# Designing a minibinder against ribosome-binding factor A: what each swap does at the interface

The target is ribosome-binding factor A from a member of the Parcubacteria group, a protein family known for helping the small ribosomal subunit mature. The binder is an 81-residue helical miniprotein.

Target sequence: MKRRAIQVAEELAHHAGVYLQRESNRTSLITVTRADVSPDLKNATIYVSVLPHEEEERAIAFVKRQRGLFREYLKSHSKLKFLPFIDFVIDEGEKNRQRVDDLTRT

Starting binder sequence: MSEDELIKKLLKDMYNRFEDEEERKLFKSYYPLFFMNLKRIYRFLKSRGYSDAQILKALKEFLKILFENIVELAKEIRESQ

Modelled complex:
């Protein structure tokens, strides 16, 4: 069960990465860093990182509004029999994100 | 070296630093996502006028995040068995 959830999470992270690549804009970069899927396979959380950091709040609001469109994308691009409900969140476990932002400011 | 060659080298170096077979297996399945992420970061920073040295540093810092995520996920898998 846990192994299947990890496989589904990897597949969703990949699809989200491809999907968001198509939706990128000039002011910020949104990258998918990982995903988690609940053991019952009903819920998924996709973690994103945003450059620059100052665009984070706008970016997360945008990707949360994309949840329905991303789910539609999955119906035609994924072989998953049942699709979990999707949410997007900022990857807060990223210890070095502030240093990445510092590098990009110079 | 081309941007693709640089990114492949960085990911190969990361792969060689894993000490556990579960970590390596997970890395292989995440490789397409990691390659895409680094390529997008490279191109984004390049378009903003950052130097190759600045871009390389940023890619290496982002790789630390990806490395830690793989290690944590492998740990979760082992603890679930």
């Amino acid at each position: 069960m846990k192994r299947r959830a990890i496989q589904v999470a990897e597949e969703l992270a990949h699809h989200a990465g491809v999907y968001l690549q198509r939706e990128s804009n000039r002011t910020s970069l949104i990258t998918v860093t990982r995903a988690d899927v609940s053991p019952d396979l009903k819920n998924a959380t996709i973690y994103v990182s945003v450059l620059p950091h100052e665009e984070e709040e706008r970016a997360i609001a945008f990707v949360k509004r994309q949840r329905g469109l991303f789910r539609e994308y999955l119906k035609s691009h994924s072989k998953l029999k049942f699709l979990p409900f999707i949410d997007f969140v900022i990857d807060e476990g990223e210890k070095n994100r502030q240093r990445v932002d510092d590098l990009t400011r110079t | 070296m081309s941007e693709d060659e640089l990114i492949k080298k960085l990911l190969k170096d990361m792969y060689n630093r894993f000490e556990d077979e579960e970590e390596r297996k997970l890395f292989k399945s995440y490789y397409p996502l990691f390659f895409m992420n680094l390529k997008r970061i490279y191109r984004f920073l390049k378009s903003r006028g950052y130097s190759d040295a600045q871009i390389l540093k940023a890619l290496k810092e982002f790789l630390k995040i990806l490395f830690e995520n793989i290690v944590e996920l492998a740990k979760e898998i082992r603890e679930s068995q």

The chemical problem is a mixed surface. One target helix offers small residues, Ala9, Ala13 and Gly17, with Glu10 among them. Beside it runs a strand, Leu29 to Ala35, that alternates greasy and polar side chains and has backbone groups open to hydrogen bonds. Charged residues such as Arg3, Arg34, Asp91 and Glu94 sit around these. A binder has to cover the greasy parts without leaving polar groups unsatisfied.

None of these proteins was ever made or assayed: the structures are computed, and so is every effect on binding. Each mutant was compared with the reference, the best design so far, and replaced it only if it was predicted to bind better. The first reference was the starting binder.

## 1. Isoleucine 41 to tyrosine

Here's my read on isoleucine 41 to tyrosine: probably a large loss in affinity. Binder residue 41 is on helix 2, where isoleucine packed against the target's Leu29. The tyrosine kept that contact and added Leu51, while the binder's Arg40 gained a hydrogen bond to Ser24. The extra contacts didn't rescue it; perhaps the larger, more polar side chain suited this greasy spot poorly. The reference stayed as it was.

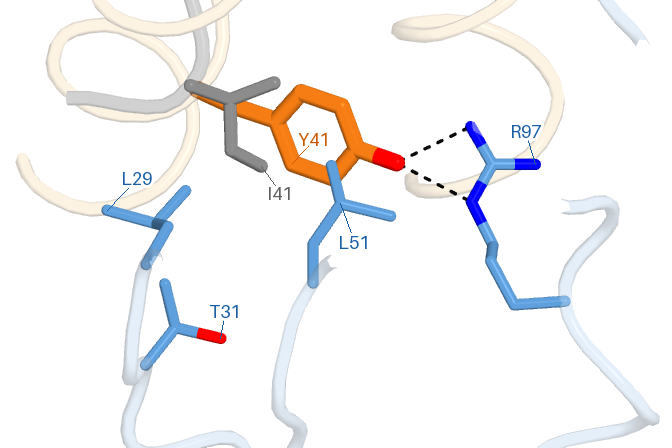
Isoleucine 41 (gray) to tyrosine (orange), with the target's Leu29, Thr31, Leu51 and Arg97 in blue. These views use one predicted model apiece and draw its polar contacts as dashes; the discussion ignores those that don't recur across predictions.

## 2. Lysine 60 to glutamate

In the lysine 60 to glutamate variant, the bond with the target was predicted to be as strong as in the reference. This helix 3 residue had no steady target contact before or after, so reversing its charge probably had little to act on. The binder's Met36 lost its packing on the target's Gln21, with no visible cost. The swap was not carried forward.

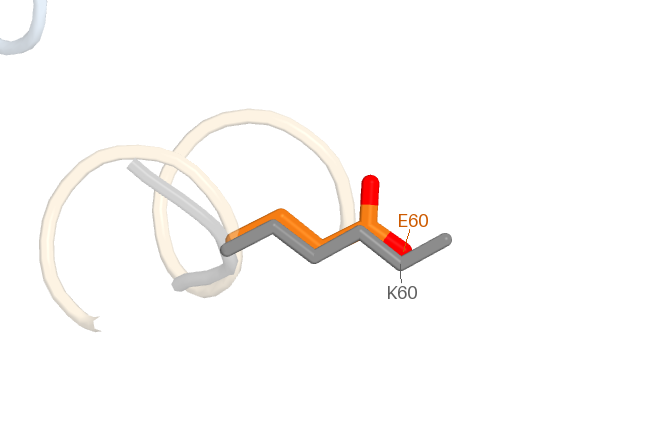
Lysine 60 to glutamate, with no target residue close enough to be drawn.

## 3. Isoleucine 41 to serine

Variant isoleucine 41 to serine -> predicted affinity loss. Back at position 41, the isoleucine's packing on the target's Leu29 shrank to a faint touch on Leu29 and Thr31. Serine is small and polar, so it likely gave up greasy contact that the strand rewards. The reference kept its isoleucine.

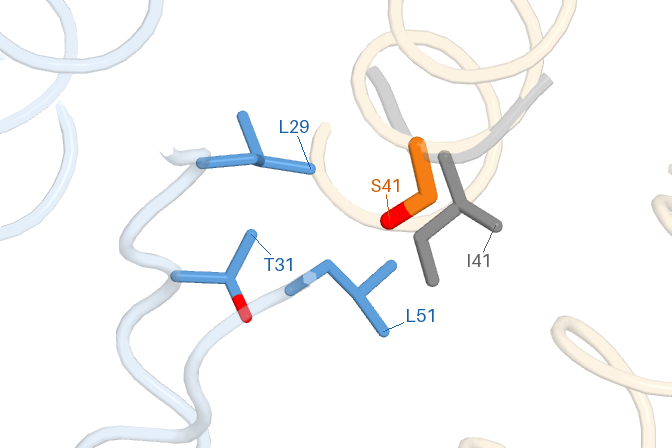
Isoleucine 41 to serine, with the target's Leu29, Thr31 and Leu51.

## 4. Leucine 33 to phenylalanine

For the leucine 33 to phenylalanine variant, the strength of binding was predicted to shrink. Leucine 33, on helix 2, packed on the target's Ala13 and Val32. Phenylalanine held both and reached His14 and Thr33 too. Elsewhere, though, the binder's Tyr50 lost its packing on Thr104 and its hydrogen bond to that residue's backbone. The bulkier ring may have been hard to fit without disturbing other contacts. Leucine stayed.

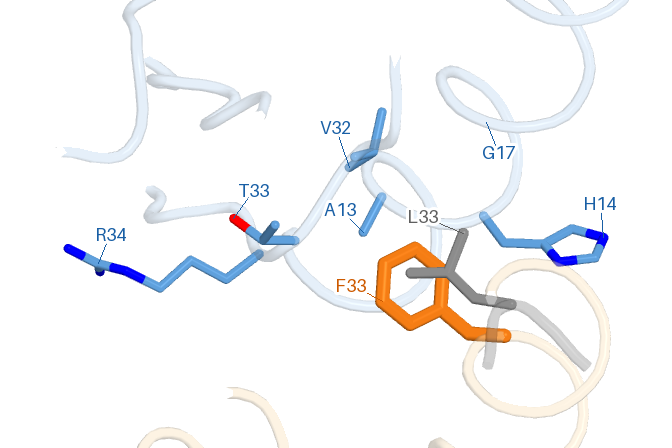
Leucine 33 to phenylalanine, with the target's Ala13, His14, Gly17, Val32, Thr33 and Arg34.

## 5. Lysine 57 to valine

Relative to the reference, lysine 57 to valine was predicted not to alter the association with the target. Position 57 is on helix 3, and both side chains packed on the target's Leu103. Lysine's long carbon chain can make greasy contact much as valine does, which may be why the exchange was neutral. The reference kept the lysine.

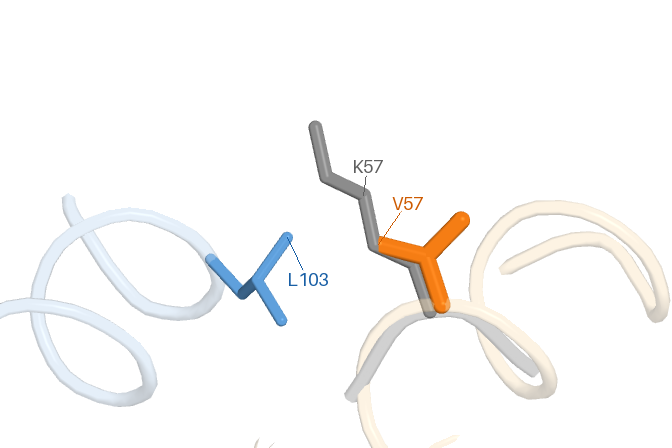
Lysine 57 to valine, with the target's Leu103.

## 6. Serine 29 to tyrosine

If serine 29 to tyrosine went ahead, the reference would be expected to remain the better binder of the target. Serine 29, on helix 2, packed on the target's Glu10. Tyrosine left Glu10 for Gln7, packing on it and forming a hydrogen bond. That new bond didn't pay for the change, perhaps because so large a side chain is awkward here. Serine stayed for the moment.

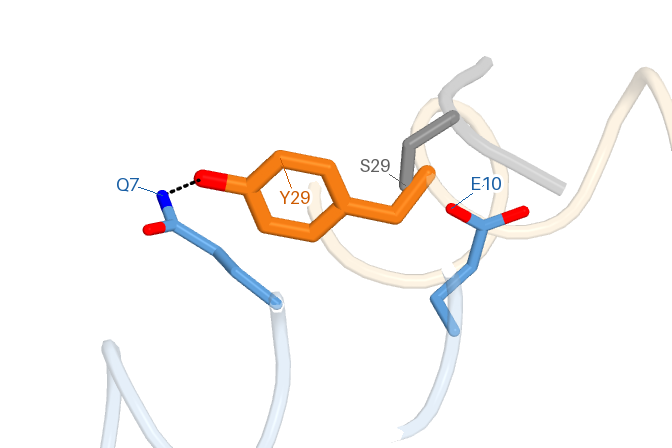
Serine 29 to tyrosine, with the target's Gln7 and Glu10.

## 7. Serine 29 to glycine

Here's my read on serine 29 to glycine: probably a gain in affinity. Glycine has no side chain, and the contact with the target's Glu10 nearly vanished. Next door, the binder's Tyr30 gained packing on Arg34 and a hydrogen bond to the backbone of Ala35, and Arg40 gained one to Ser24. Against that, Tyr50 lost its contacts with Thr104, and Met36 its packing on Gln21. Less bulk at 29 may have let Tyr30 settle better. This mutant became the new reference, so glycine 29 was carried into everything below.

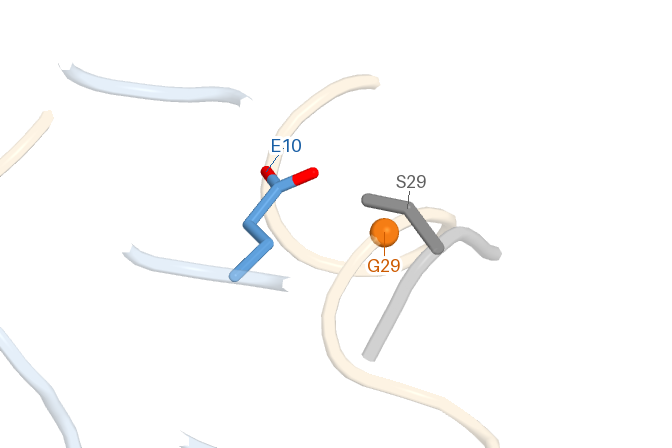
Serine 29 to glycine, with the target's Glu10.

## 8. Leucine 33 to methionine

In the leucine 33 to methionine variant, the bond with the target was predicted to be far weaker than in the reference. Methionine kept leucine's packing on the target's Ala13 and Val32 and added Thr33. The one recorded loss was the binder's Leu45 coming off Leu51. Those contacts don't explain so large a drop, and both side chains are greasy. The reference kept leucine.

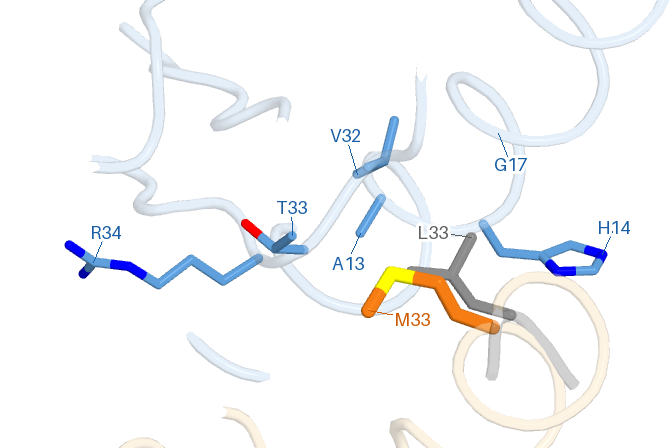
Leucine 33 to methionine, with the target's Ala13, His14, Gly17, Val32, Thr33 and Arg34.

## 9. Leucine 33 to phenylalanine, now with glycine 29

Variant leucine 33 to phenylalanine -> predicted affinity loss, and a large one. As before, the ring packed on the target's Ala13, His14, Val32 and Thr33. This time the binder's Tyr30 lost both its packing on Arg34 and its hydrogen bond to the backbone of Ala35, the contacts that had arrived with glycine 29. The ring's size may again have been the trouble. Leucine stayed.

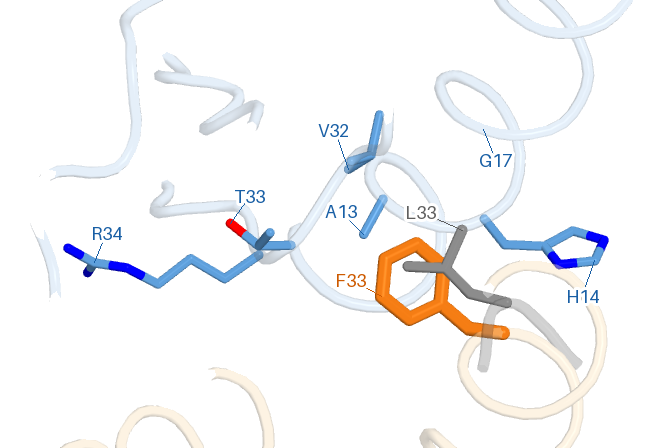
Leucine 33 to phenylalanine in the glycine 29 background, with the target's Ala13, His14, Gly17, Val32, Thr33 and Arg34.

## 10. Leucine 66 to phenylalanine

For the leucine 66 to phenylalanine variant, the strength of binding was predicted to shrink. Leucine 66, on helix 3, packed on the target's Thr33, and phenylalanine made no steady contact at all. The binder's Phe62 picked up Leu51, but Tyr30 again lost Arg34 and the Ala35 backbone. The larger ring probably didn't fit where leucine had. The reference was unchanged.

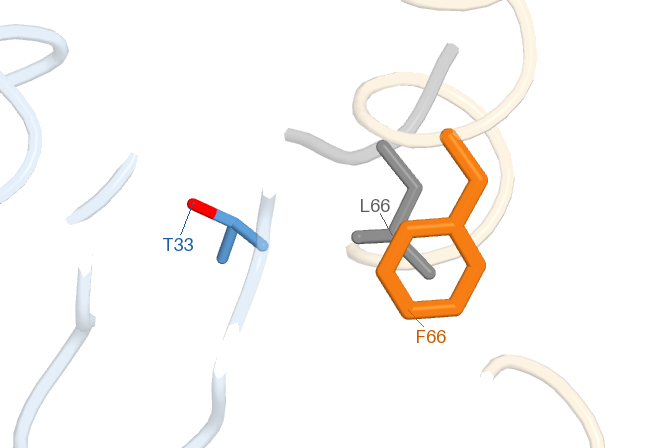
Leucine 66 to phenylalanine, with the target's Thr33.

## 11. Asparagine 69 to threonine

Relative to the reference, asparagine 69 to threonine was predicted to have weakened the association with the target. Asparagine 69, on helix 3, packed on the target's Arg34 and hydrogen-bonded to Asp91. Threonine did neither, and the whole binder shifted on the surface, with Phe62 and Leu66 both leaving Thr33. The shorter side chain, lacking the amide, probably couldn't replace those polar contacts. Asparagine stayed.

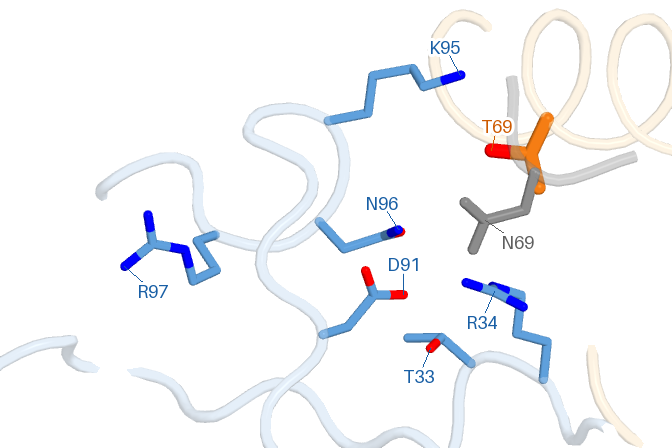
Asparagine 69 to threonine, with the target's Thr33, Arg34, Asp91, Lys95, Asn96 and Arg97.

## 12. Leucine 73 to histidine

If leucine 73 to histidine went ahead, the reference would be predicted to stay the better binder of the target. Leucine 73, on helix 3, only grazed the target's Asp36; histidine grazed Asp36 and Ala35. Elsewhere, Tyr50 regained Thr104 and the binder's Glu61 formed a salt bridge with Arg99, but Arg48 lost its hydrogen bond to the backbone of Arg26. That last loss may have mattered, though the contacts point both ways. Leucine stayed.

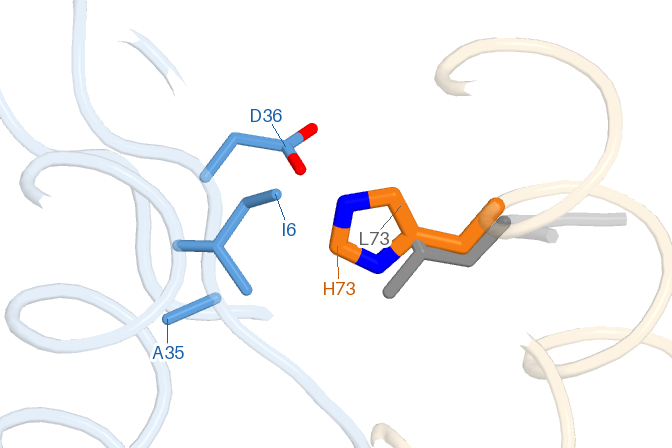
Leucine 73 to histidine, with the target's Ile6, Ala35 and Asp36.

## 13. Phenylalanine 62 to tyrosine

Here's my read on phenylalanine 62 to tyrosine: probably a gain in affinity. Phenylalanine 62, on helix 3, packed on the target's Thr31 and Thr33. Tyrosine kept both and added a hydrogen bond to Thr31, while the binder's Ala58 came to pack on Leu103. An aromatic ring with a hydroxyl plausibly suits a strand face lined with threonines. This mutant became the reference, now carrying glycine 29 and tyrosine 62.

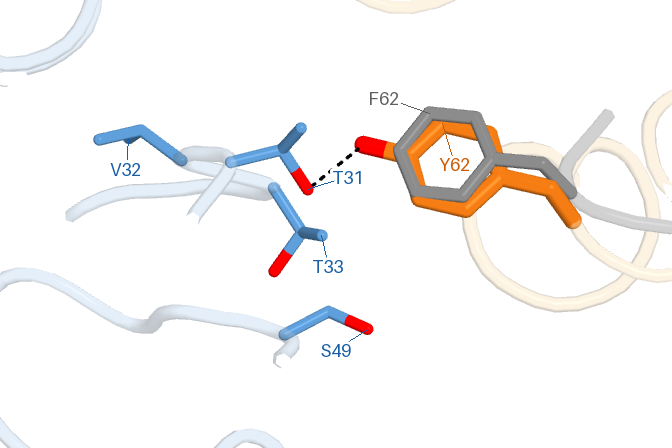
Phenylalanine 62 to tyrosine, with the target's Thr31, Val32, Thr33 and Ser49.

## 14. Valine 71 to lysine

In the valine 71 to lysine variant, the bond with the target was predicted to be as strong as in the reference. Neither side chain at this helix 3 position held a steady target contact. Nearby, the binder's Ile65 moved from Glu94 to Asn96, and Lys64 packed on Asn96 while sitting close to Arg99, a like charge. These shifts seem to have roughly cancelled. Valine was kept.

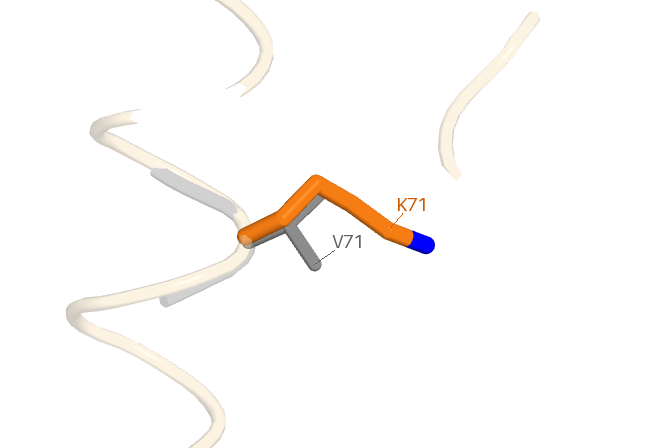
Valine 71 to lysine, with no target residue close enough to be drawn.

## 15. Serine 47 to glutamate

Variant serine 47 to glutamate -> predicted affinity parity. Position 47 is on helix 2, and neither residue met the target steadily, so the added negative charge probably had no close partner. The binder's Ala58 lost its packing on Leu103 without apparent cost. The reference kept serine.

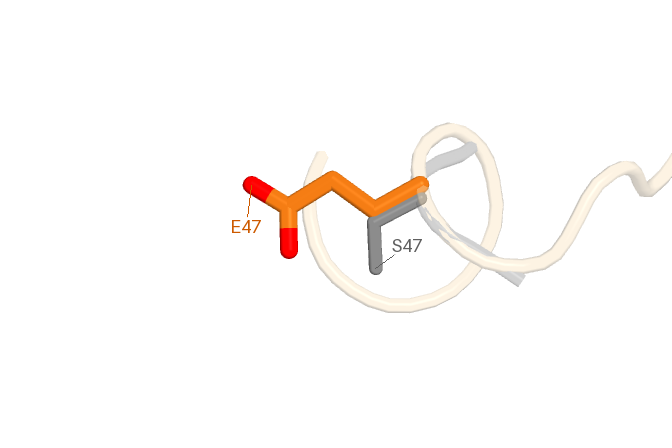
Serine 47 to glutamate, with no target residue close enough to be drawn.

## 16. Tyrosine 30 to isoleucine

For the tyrosine 30 to isoleucine variant, the strength of binding was predicted to shrink sharply. Tyrosine 30, on helix 2, packed on the target's Glu10 and Arg34 and hydrogen-bonded to the backbone of Ala35. Isoleucine kept only Glu10. The binder's Asn69 also let go of Arg34 and Asp91. Isoleucine has no hydroxyl and can't make that hydrogen bond, which likely accounts for part of the loss. Tyrosine stayed.

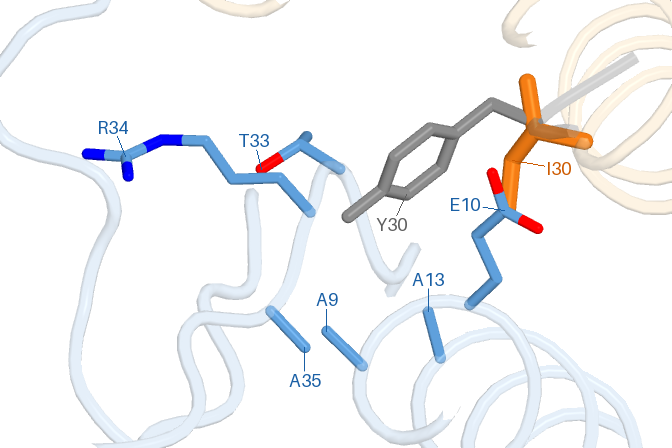
Tyrosine 30 to isoleucine, with the target's Ala9, Glu10, Ala13, Thr33, Arg34 and Ala35.

## 17. Arginine 17 to alanine

Relative to the reference, arginine 17 to alanine was predicted to have weakened the association with the target by a wide margin. Arginine 17 is on helix 1 and had no steady target contact, and nor did alanine. The damage appeared at a distance: Tyr30 lost Arg34 and the Ala35 backbone, and Arg48 lost the Arg26 backbone. Why a residue off the interface should matter this much isn't clear from the contacts. Arginine stayed.

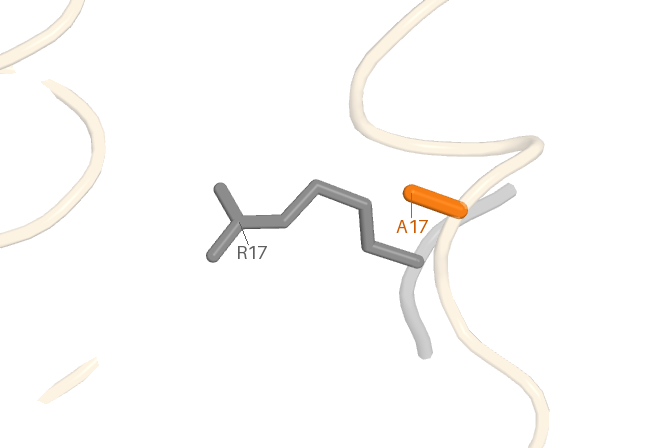
Arginine 17 to alanine, with the old binder laid onto the new pose and no target residue close enough to be drawn.

## The best design and what this target wants

The best design overall was the starting binder with serine 29 to glycine and phenylalanine 62 to tyrosine, and it was predicted to bind far better than the start.

Final binder sequence: MSEDELIKKLLKDMYNRFEDEEERKLFKGYYPLFFMNLKRIYRFLKSRGYSDAQILKALKEYLKILFENIVELAKEIRESQ

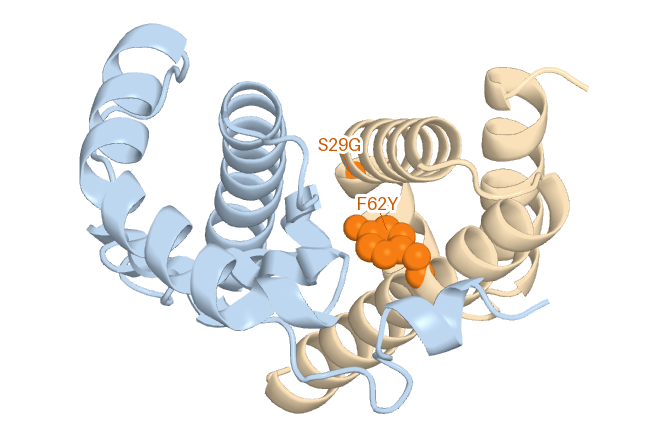
The whole final complex, target pale blue and binder pale orange, with the side chains that differ from the start as orange spheres.

The predictions favor a helix 2 that lays medium-sized greasy residues on the target: leucine at 33, against Ala13 and Val32, and isoleucine at 41, against Leu29. Phenylalanine and methionine lost at 33, and tyrosine and serine lost at 41, so neither more contacts nor more polarity was a safe bet. Position 29 favored glycine over serine, and serine over tyrosine, which suggests keeping it small.

Polar reach matters too. Tyrosine at 30 pairs with Arg34 and the Ala35 backbone, tyrosine at 62 with Thr31, and asparagine at 69 with Arg34 and Asp91. Leucine is favored at 66 and 73, though the reason at 73 is uncertain. Asn37, Arg40 and Arg48 hydrogen-bond to the target's backbone in the final model; they were never swapped, so keeping them is simply prudent.

Positions 47, 57, 60 and 71 tolerated the single swap tried at each, which makes them reasonable places to adjust other properties. Avoid large rings at 29, 33 and 66, avoid trimming the polar groups at 30 and 69, and don't assume a residue away from the interface, like Arg17, is free to change.